# Designing an antibody Fv against a Microviridae nonstructural protein

Our target is a nonstructural protein from Microviridae sp.: MGVHAPSSSIKGHNMTNQMYSIYDEIIQTYNLPFTAINDADAMRMFYNASLNEDTTLHKSPTDFTLYYVAEYNSDTGSYNNITPPKQIIKLTSLNQQNQINE

Our starting Fv, with heavy (H:) and light (L:) chains each numbered sequentially, is: VH: EVQLQQSGADLVKPGASVKLSCTASGFTLSRYNTHWVKQRPEQGLEWIGRILSYDGKTKYDPKFQGKATITTDTSSNTAYLQLSSLTSEDTAVYYCASSDAVLGIGFLYWGQGTSVTVSS VL: DIQMTQSPASLSASVGETVTITCRASGNVYGFLAWYQQKQGKSPQLLVYSASYLADGVPSRFSGSGSGTQYSLKINSLQPEDFGSYYCQHYLSSPYTFGGGTKLEIK

Co-folded model of the target and the binder:
């Protein structure tokens, strides 16, 4: 009769990280991916990076679009690709949203 | 294979100048911002300055304004740090590092460091 | 300019212990915060970016947390290879200042 450790069967796989990438419309490439908790978190990172004058997002905002590209399972180290990548938002559209909501 | 390869150690006299190099392989400097970092013996890390890949503009920590000059040569995929008017306070290891020019997330790639010794 | 205050300056711990290093910014850095590990005689290596995201290849026993002006790096189940120095850094805007560092020594 096992009375010690509770079952590790946690329902659902809420431990997966969502993977995003910023697509450069001019050179038609995806930049190094990054993780975020959800789309809203990724959009916040995307917008906040554009406020840093040292980033190309700041210099050329019309060139960049945020995409959801994969899920990453931190328990297994595996990826599930999102095929095709899901467009989240263009940086210029995100900037307009934030200006309206100020 | 991504690597930043720095020039070898220098022994220099007070008042002189030195120019350190940092060459990227496995990626191009045009897609990264290049930073230089100073570490004196048994001391912490000090950010010196950076050069933007986008337009080549530089910014420095005020402590290094007039001391350090950062340049790049895109044809050789090499960044440079020039230190002028050397004193014993400039004796340190100098690192180059690359940050992603798009998101600006941390310093992902680091060179092996170049030791500069200033002695009379 | 934002200054980073890191504590403790040195820390001794045994293998298997959990340790926490803290970093306080003099102004809000909005999660633009990185942690680096530097082993003796080696270059720094990125551990954490954006306050809480592990760099590629970093073991899951490392975790970053925090927001605003208060940030932490936690190392669960300390291993012998974790010996070295740790630095926080903000990268919100130039100058990209580092914390003073924490030297982690294994007993």
């Amino acid at each position: 009769m096992g009375v010690h450790a509770p079952s590790s069967s946690i329902k659902g796989h809420n431990m997966t990280n969502q993977m995003y990438s910023i697509y450069d419309e001019i050179i038609q490439t995806y930049n190094l991916p990054f993780t975020a908790i959800n789309d809203a978190d990724a959009m916040r990172m995307f917008y906040n990076a554009s406020l840093n004058e040292d980033t190309t997002l700041h210099k050329s905002p019309t060139d960049f679009t945020l995409y959801y590209v994969a899920e990453y399972n931190s328990d297994t180290g595996s990826y599930n690709n999102i095929t095709p990548p899901k467009q989240i938002i263009k940086l210029t559209s995100l900037n307009q949203q934030n200006q309206i909501n100020e | 294979e991504v690597q930043l390869q720095q020039s070898g150690a220098d022994l220099v006299k007070p008042g002189a100048s030195v120019k350190l190099s940092c060459t990227a392989s496995g990626f191009t400097l045009s897609r990264y911002n290049t930073h230089w970092v100073k570490q004196r013996p048994e001391q912490g890390l000090e950010w010196i300055g950076r050069i933007l890949s986008y337009d080549g503009k530089t910014k420095y920590d005020p402590k290094f304004q007039g001391k350090a000059t950062i340049t790049t040569d895109t044809s050789s995929n090499t960044a440079y740090l020039q230190l002028s008017s050397l004193t014993s306070e400039d004796t340190a290891v100098y690192y180059c590092a690359s940050s992603d020019a798009v998101l600006g997330i941390g310093f992902l790639y680091w060179g092996q460091g170049t030791s500069v010794t200033v002695s009379s | 300019d934002i200054q980073m205050t890191q504590s403790p300056a040195s820390l001794s711990a045994s293998v298997g212990e959990t340790v926490t290093i803290t970093c306080r910014a003099s102004g809000n850095v909005y999660g633009f915060l990185a942690w680096y590990q530097q082993k003796q005689g080696k270059s720094p290596q990125l551990l954490v970016y954006s306050a809480s995201y592990l760099a590629d290849g970093v073991p899951s026993r490392f975790s970053g947390s925090g927001s605003g002006t208060q940030y932490s790096l936690k190392i669960n189940s300390l291993q012998p290879e974790d010996f070295g120095s740790y630095y926080c850094q903000h990268y919100l805007s130039s100058p990209y200042t580092f914390g003073g560092g924490t030297k982690l020594e294994i007993k």

Every structure and binding outcome here comes from prediction, and none from measurement.

## Trial 1

We begin with H:Ala101Pro/H:Leu108Phe/L:Tyr96Trp, which is computed to be strongly unfavorable. No reliable binding arrangement emerges. In the starting design, H:Ala101 in CDR-H3 shares a backbone hydrogen bond with target Thr56, L:Tyr96 in CDR-L3 hydrogen-bonds to target Asp54, and H:Leu108 has no steady contact. Proline lacks a backbone NH and tryptophan lacks the hydroxyl, so either could be responsible. The starting design remains the running best.

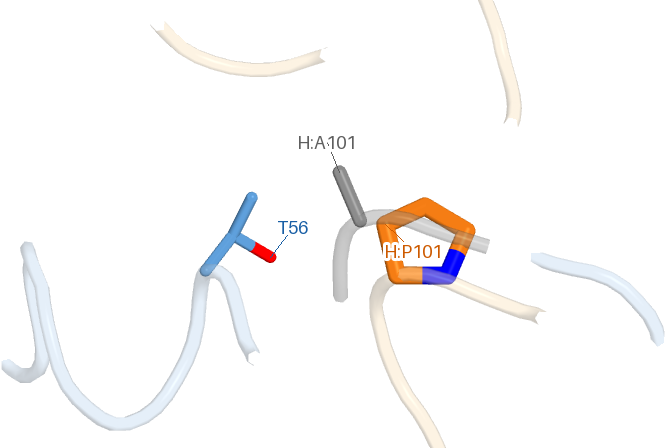
H:Ala101Pro near target Thr56, with the old side chain in gray, the new one in orange and target residues in blue. Here and below, any dashes link polar atoms that lie close in one sampled model; only those that persist from model to model count as bonds in the text.

## Trial 2

H:Arg31Lys/L:Tyr53Arg/L:Tyr91His is predicted to stabilize the complex. In CDR-L2, L:Arg53 turns tyrosine's hydrogen bond with target Asp41 into a salt bridge and still rests against Met45, although it nears the like charge of Arg44. H:Lys31 gives up a hydrogen bond to target Asn31, while L:His91 preserves a backbone bond to Asn52. The salt bridge may help, but nothing isolates it. We carry all three forward.

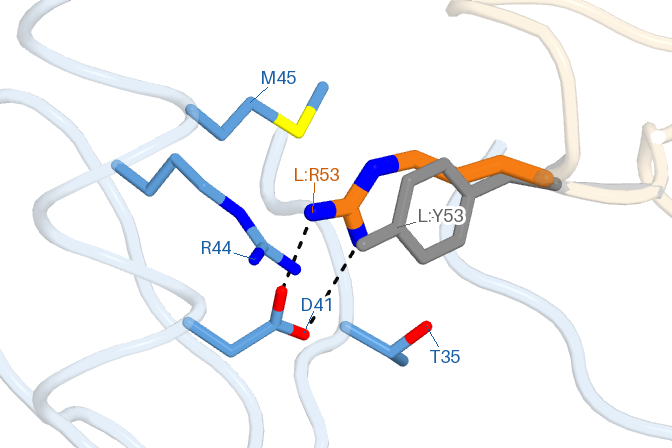
L:Tyr53Arg among target Thr35, Asp41, Arg44 and Met45, with the old binder laid onto the new pose.

## Trial 3

With H:Asn33Lys/H:Ala101Leu/L:Tyr96Arg, the complex is predicted to be greatly destabilized, and its geometry becomes uncertain. Notice what the original residues do: H:Asn33 bonds to the backbone of target Asp54, H:Ala101 to Thr56, and L:Tyr96 to Asn52 and Asp54. Positive charge sounds attractive near aspartate, but long side chains may not fit this network. We keep the running best.

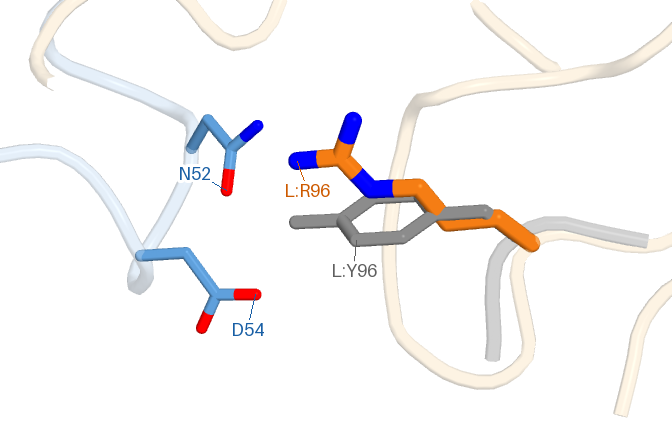
L:Tyr96Arg near target Asn52 and Asp54, with the variant laid onto the earlier design's pose.

## Trial 4

Next comes H:Tyr32Leu/H:Leu52Pro/H:Gly104Arg, computed to be very unfavorable and set aside. In the running best, H:Leu52 lies against target Asp54, H:Tyr32 grazes target Leu32, and H:Gly104 skims Asn52 and Thr55. Proline could distort CDR-H2, or arginine could crowd the glycine's space. Without a dependable pose, we cannot tell.

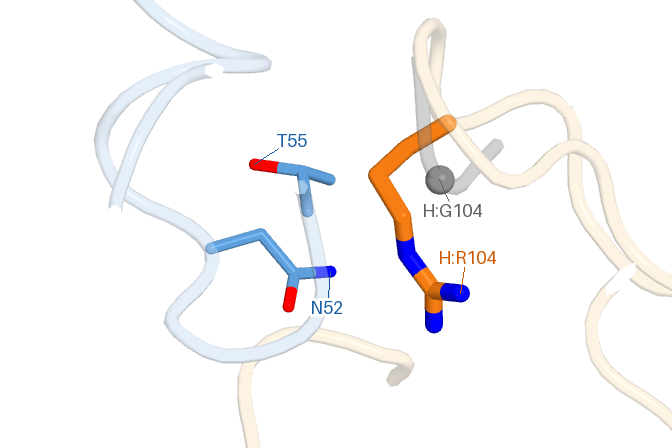
H:Gly104Arg near target Asn52 and Thr55.

## Trial 5

H:Tyr54Phe/H:Asp55Asn/L:Tyr96Arg is predicted to destabilize the complex severely, leaving no trustworthy pose, and we discard it. Phenylalanine removes the hydroxyl from H:Tyr54, which bonds to target Ser60 and leans on Thr56 and Lys59. H:Asn55 removes a negative charge near that lysine. And arginine again replaces the hydrogen-bonding L:Tyr96, a recurring suspect, though never tested alone.

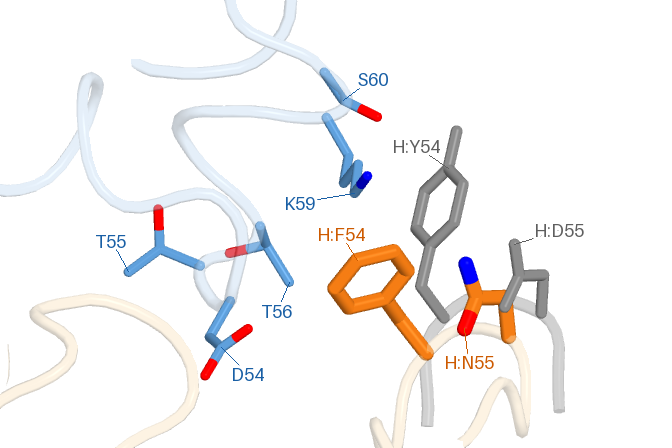
H:Tyr54Phe/H:Asp55Asn near target Asp54, Thr56, Lys59 and Ser60.

## Trial 6

Now a single replacement, H:Ile105Leu, which is computed to be favorable. Isoleucine at this CDR-H3 position only brushes target Met45, whereas leucine packs against it. The two are the same size, but leucine branches farther from the backbone, which probably suits this helical surface better. It joins the running best.

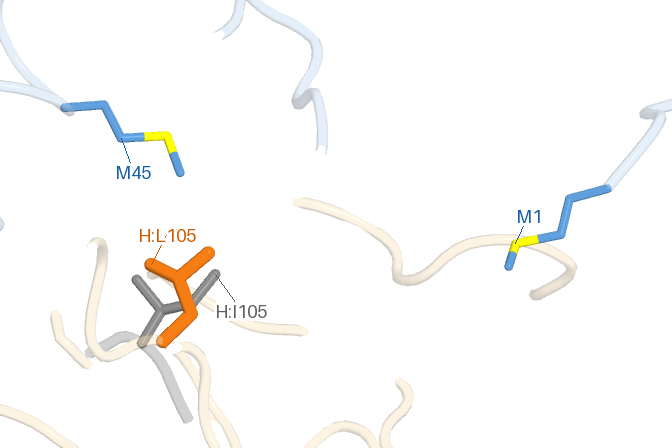
H:Ile105Leu near target Met1 and Met45.

## Trial 7

For H:Arg50Lys/H:Leu108Ile/L:Asp56Glu, the prediction is a large destabilization, so none is kept. Yet H:Lys50 retains arginine's salt bridge to target Asp54 and even packs against it. Neither residue at H:108 steadily touches the target, and L:Glu56 loses only a glancing contact with Met1. The contacts do not explain this result.

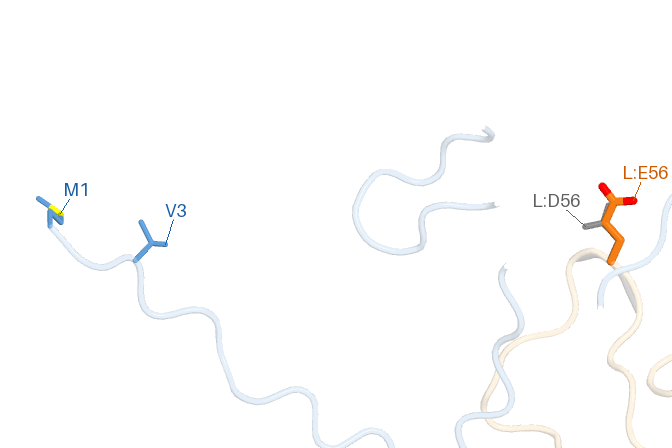
L:Asp56Glu near target Met1 and Val3.

## Trial 8

The CDR-H2 pair H:Leu52Ile/H:Asp55Asn is computed to be highly unfavorable. Isoleucine hardly reaches target Asp54, where leucine sat snugly, and H:Asn55 loses a faint contact with Lys59. The neighboring H:Tyr54 also loses its bond to Ser60. Branch position or lost charge could matter, so we retain both original residues.

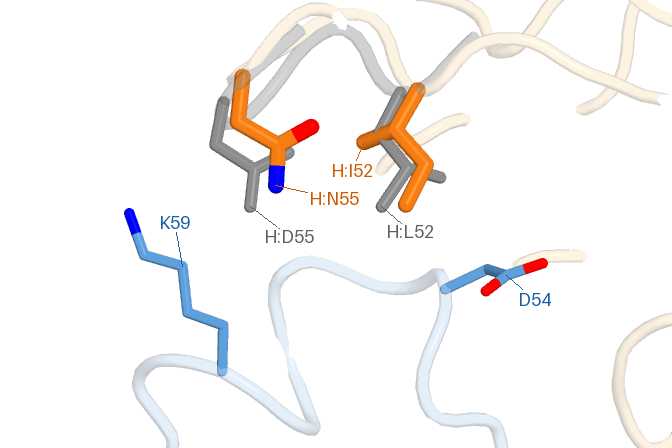
H:Leu52Ile/H:Asp55Asn near target Asp54 and Lys59.

## Trial 9

L:Arg53Gln/L:Leu92Phe leaves predicted stability about the same. Glutamine still bonds to target Thr35 and avoids the charge conflict with Arg44, but surrenders the Asp41 salt bridge and Met45 packing. H:Leu105 loses its Met45 packing too. Meanwhile, L:Phe92 adds packing on target Leu51 and keeps the backbone bond to Asn52. Gains and losses may cancel, and the running best stands.

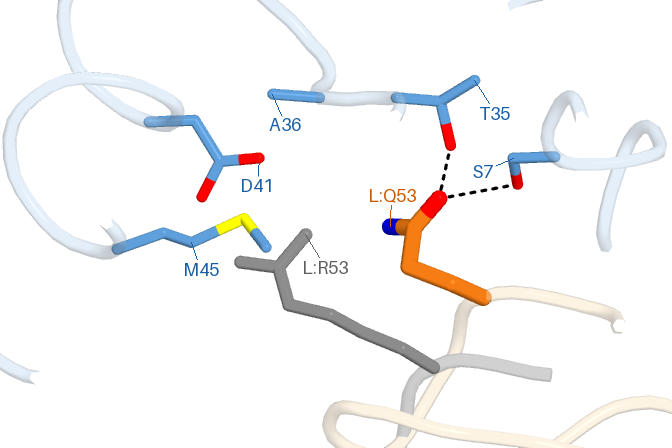
L:Arg53Gln near target Thr35, Asp41 and Met45.

## Trial 10

In CDR-L1, L:Gly31Tyr/L:Phe32Asn is predicted to stabilize the complex. Where glycine had no steady contact, L:Tyr31 lies against target Arg44 and hydrogen-bonds to it. L:Asn32 exchanges phenylalanine's packing on Asn48 for a bond to its backbone. Both plausibly suit this polar stretch of helix.

Elsewhere, L:Tyr30 gains a backbone bond to target Asn48, and H:Val102 and H:Leu103 gain contacts with Leu57, while the H:Tyr54 bond to Ser60 and H:Val102 packing on Ile22 disappear. We adopt the pair.

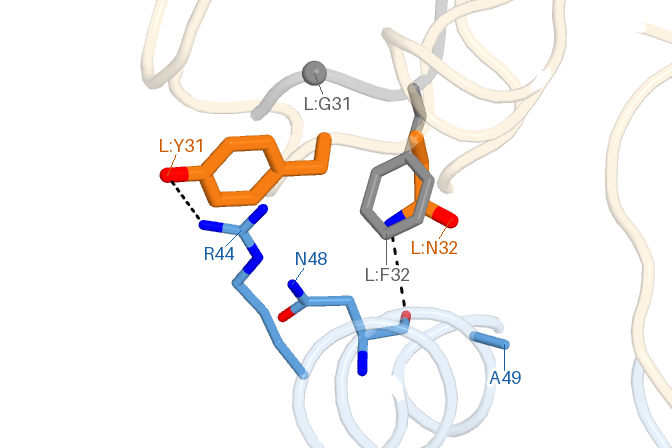
L:Phe32Asn/L:Gly31Tyr near target Arg44, Asn48 and Ala49.

## Trial 11

L:Asn32Gly/L:Arg53Trp is computed to be unfavorable. Glycine forfeits the bond to target Asn48. Tryptophan still covers Met45 but loses arginine's polar links to Thr35 and Asp41. The pose shifts, and L:Ser94 lets go of target Asp54. Packing apparently cannot make up for these losses, and we leave the pair behind.

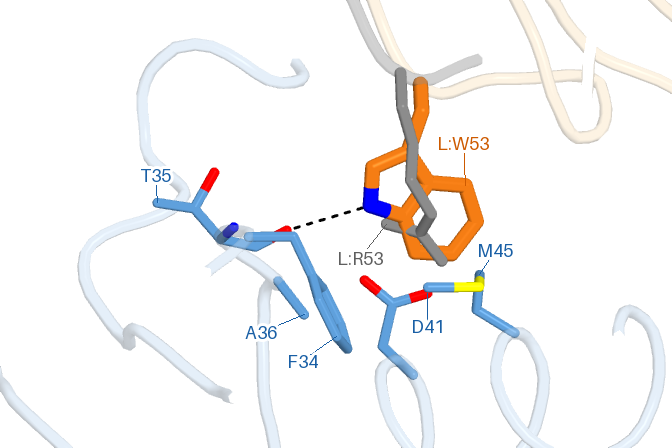
L:Arg53Trp near target Phe34, Thr35, Asp41 and Met45.

## Trial 12

Turning to L:Tyr31Asp/L:Leu92Arg, we get a computed effect that is roughly neutral. L:Asp31 trades tyrosine's packing and hydrogen bond for a salt bridge with target Arg44. L:Arg92 packs against target Leu51 and bonds to its backbone, where leucine made only light contact. The new contacts bring no net advantage, so neither replacement is retained.

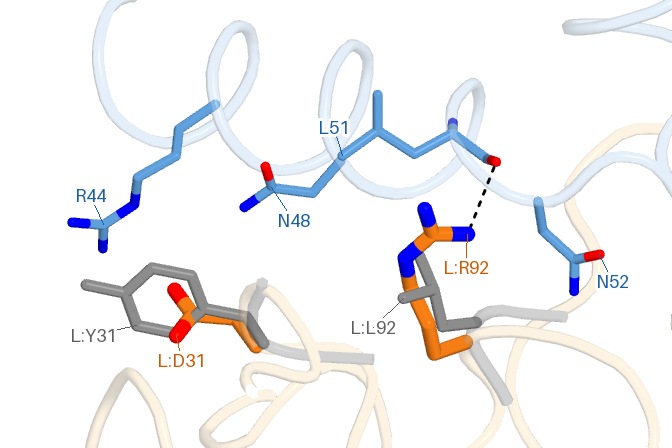
L:Leu92Arg/L:Tyr31Asp near target Arg44, Asn48, Leu51 and Asn52.

## Trial 13

H:Lys59His/H:Ala101Gln/L:Ser93Thr makes little difference to predicted stability. H:Gln101 preserves the backbone bond to target Thr56 and adds packing there, so this position can accommodate more than alanine. H:59 has no steady contact before or after, and L:93 still just grazes target Asn52. The running best is unchanged.

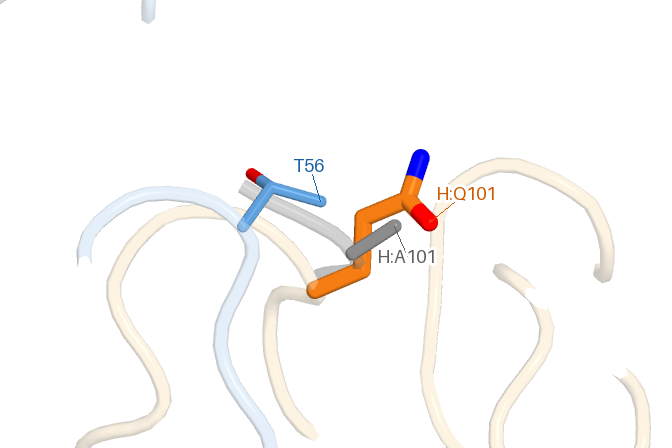
H:Ala101Gln beside target Thr56.

## Trial 14

H:Ala101Thr/L:Tyr31His/L:Tyr96Leu is predicted to destabilize the complex. H:Thr101 keeps its backbone bond to target Thr56, but L:His31 leaves Arg44 for Asn48, and L:Leu96 cannot reproduce tyrosine's bonds to Asn52 and Asp54. The L:Ser94 bond to Asp54 and some CDR-H3 contacts with Leu57 also go. New CDR-L3 contacts with target Glu53 seem insufficient compensation, so we pass on this variant.

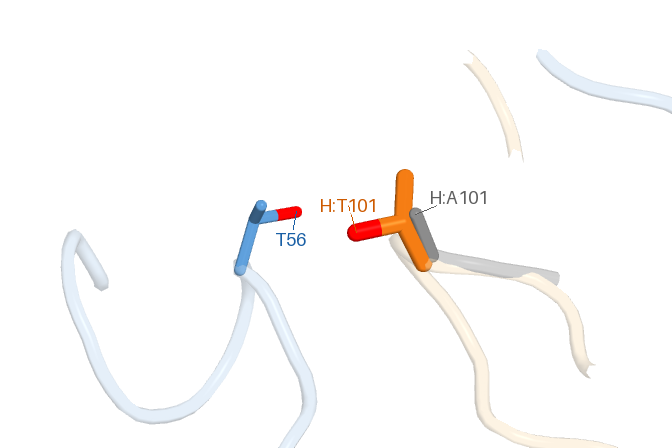
H:Ala101Thr beside target Thr56.

## Trial 15

The pair H:Leu103Asn/L:Tyr30Ser is computed to be about neutral and is not carried forward. H:Asn103 only skims target Ile22 and Leu57, against which leucine packed. L:Ser30 loses packing on Leu51 but keeps the backbone bond to Asn48. L:Tyr96 gains packing on Asn52, although the contacts do not fully explain why the losses cost so little.

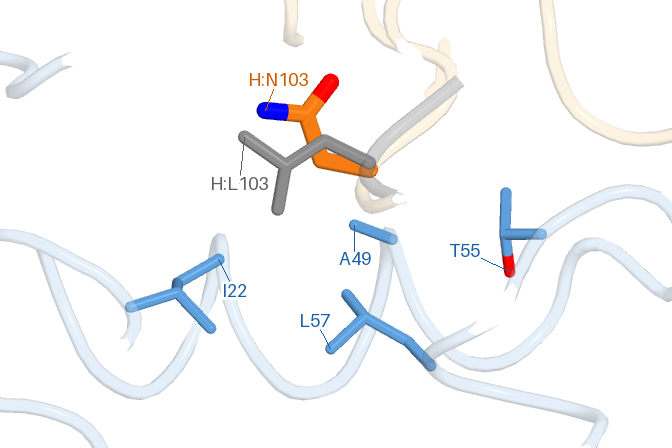
H:Leu103Asn among target Ile22, Ala49, Thr55 and Leu57.

## Trial 16

On its own, H:Val102Ser has no clear effect on predicted stability. Serine gives up packing on target Asn31 and Leu57, but keeps the Phe64 contact and the backbone bond to Leu57, and adds a hydrogen bond to Thr56. That bond may offset the lost packing, as may a new contact between H:Leu103 and target Asn31. Valine stays.

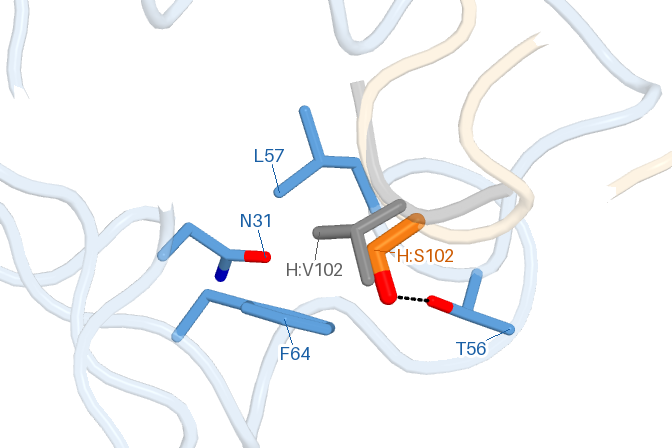
H:Val102Ser among target Asn31, Thr56, Leu57 and Phe64.

## Trial 17

H:Leu103Met/L:Arg53Asn is computed to be favorable, and we keep both. Methionine retains target Ile22 and exchanges Leu57 for Phe34 and Ala49, perhaps because its flexible chain fits this hydrophobic patch. L:Asn53 holds on to the Thr35 backbone and Met45 while giving up the Asp41 salt bridge, which therefore appears dispensable. H:Asp100 also gains a bond to target Asn31. We cannot credit either replacement alone.

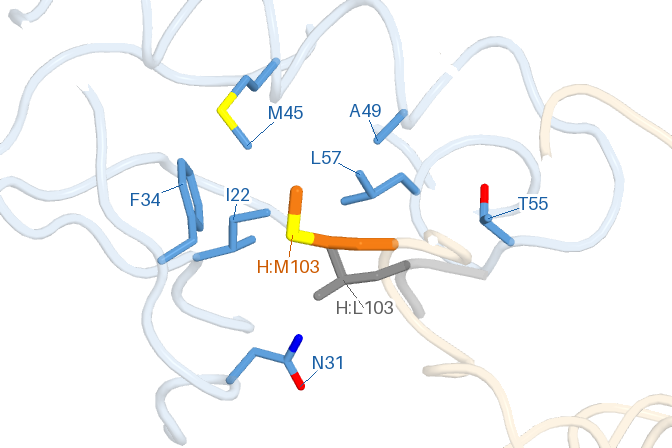
H:Leu103Met among target Ile22, Phe34, Ala49 and Leu57.

## What this target wants

The best design overall comes from trial 17. Its modelled interface is confident, and its predicted binding is far more favorable than at the start.

Here is its sequence: VH: EVQLQQSGADLVKPGASVKLSCTASGFTLSKYNTHWVKQRPEQGLEWIGRILSYDGKTKYDPKFQGKATITTDTSSNTAYLQLSSLTSEDTAVYYCASSDAVMGLGFLYWGQGTSVTVSS VL: DIQMTQSPASLSASVGETVTITCRASGNVYYNLAWYQQKQGKSPQLLVYSASNLADGVPSRFSGSGSGTQYSLKINSLQPEDFGSYYCQHHLSSPYTFGGGTKLEIK

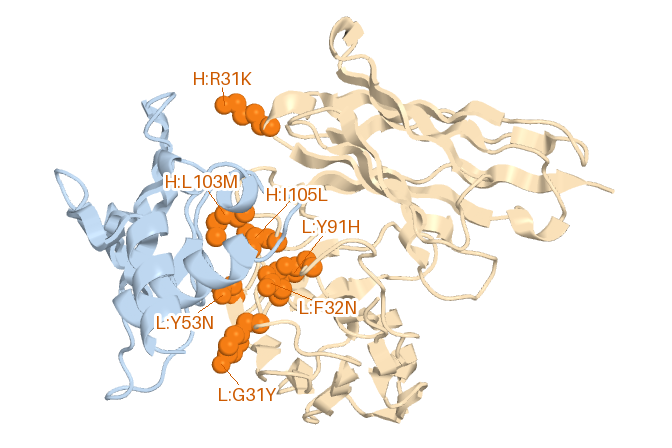
The whole final complex, with the target in pale blue, the binder in pale orange and side chains that differ from the start as orange spheres.

So what do the predictions favor? First, a preserved network around target Asp54: H:Arg50 for the salt bridge, H:Asn33, L:Ser94 and L:Tyr96 for hydrogen bonds, and H:Leu52 for packing. The backbones of L:91 and L:92 hold nearby Asn52.

Second, they favor a CDR-H3 whose backbone at H:101 and H:102 pairs with target Thr56 and Leu57, with some freedom in those side chains. Methionine at H:103 fits against Ile22, Phe34 and Ala49, and leucine is preferred to isoleucine at H:105, near Met45.

Third, they favor light-chain residues that can hydrogen-bond: tyrosine at L:31 for target Arg44, asparagine at L:32 for the Asn48 backbone, and asparagine at L:53 for the Thr35 backbone. A salt bridge is no guarantee of improvement.

Finally, they argue against proline at H:52 or H:101, arginine at H:104, and disturbing the Asp54 network or neighboring H:Asp55, even conservatively. Those warnings all come from combined replacements, so they identify risks without proving any single culprit.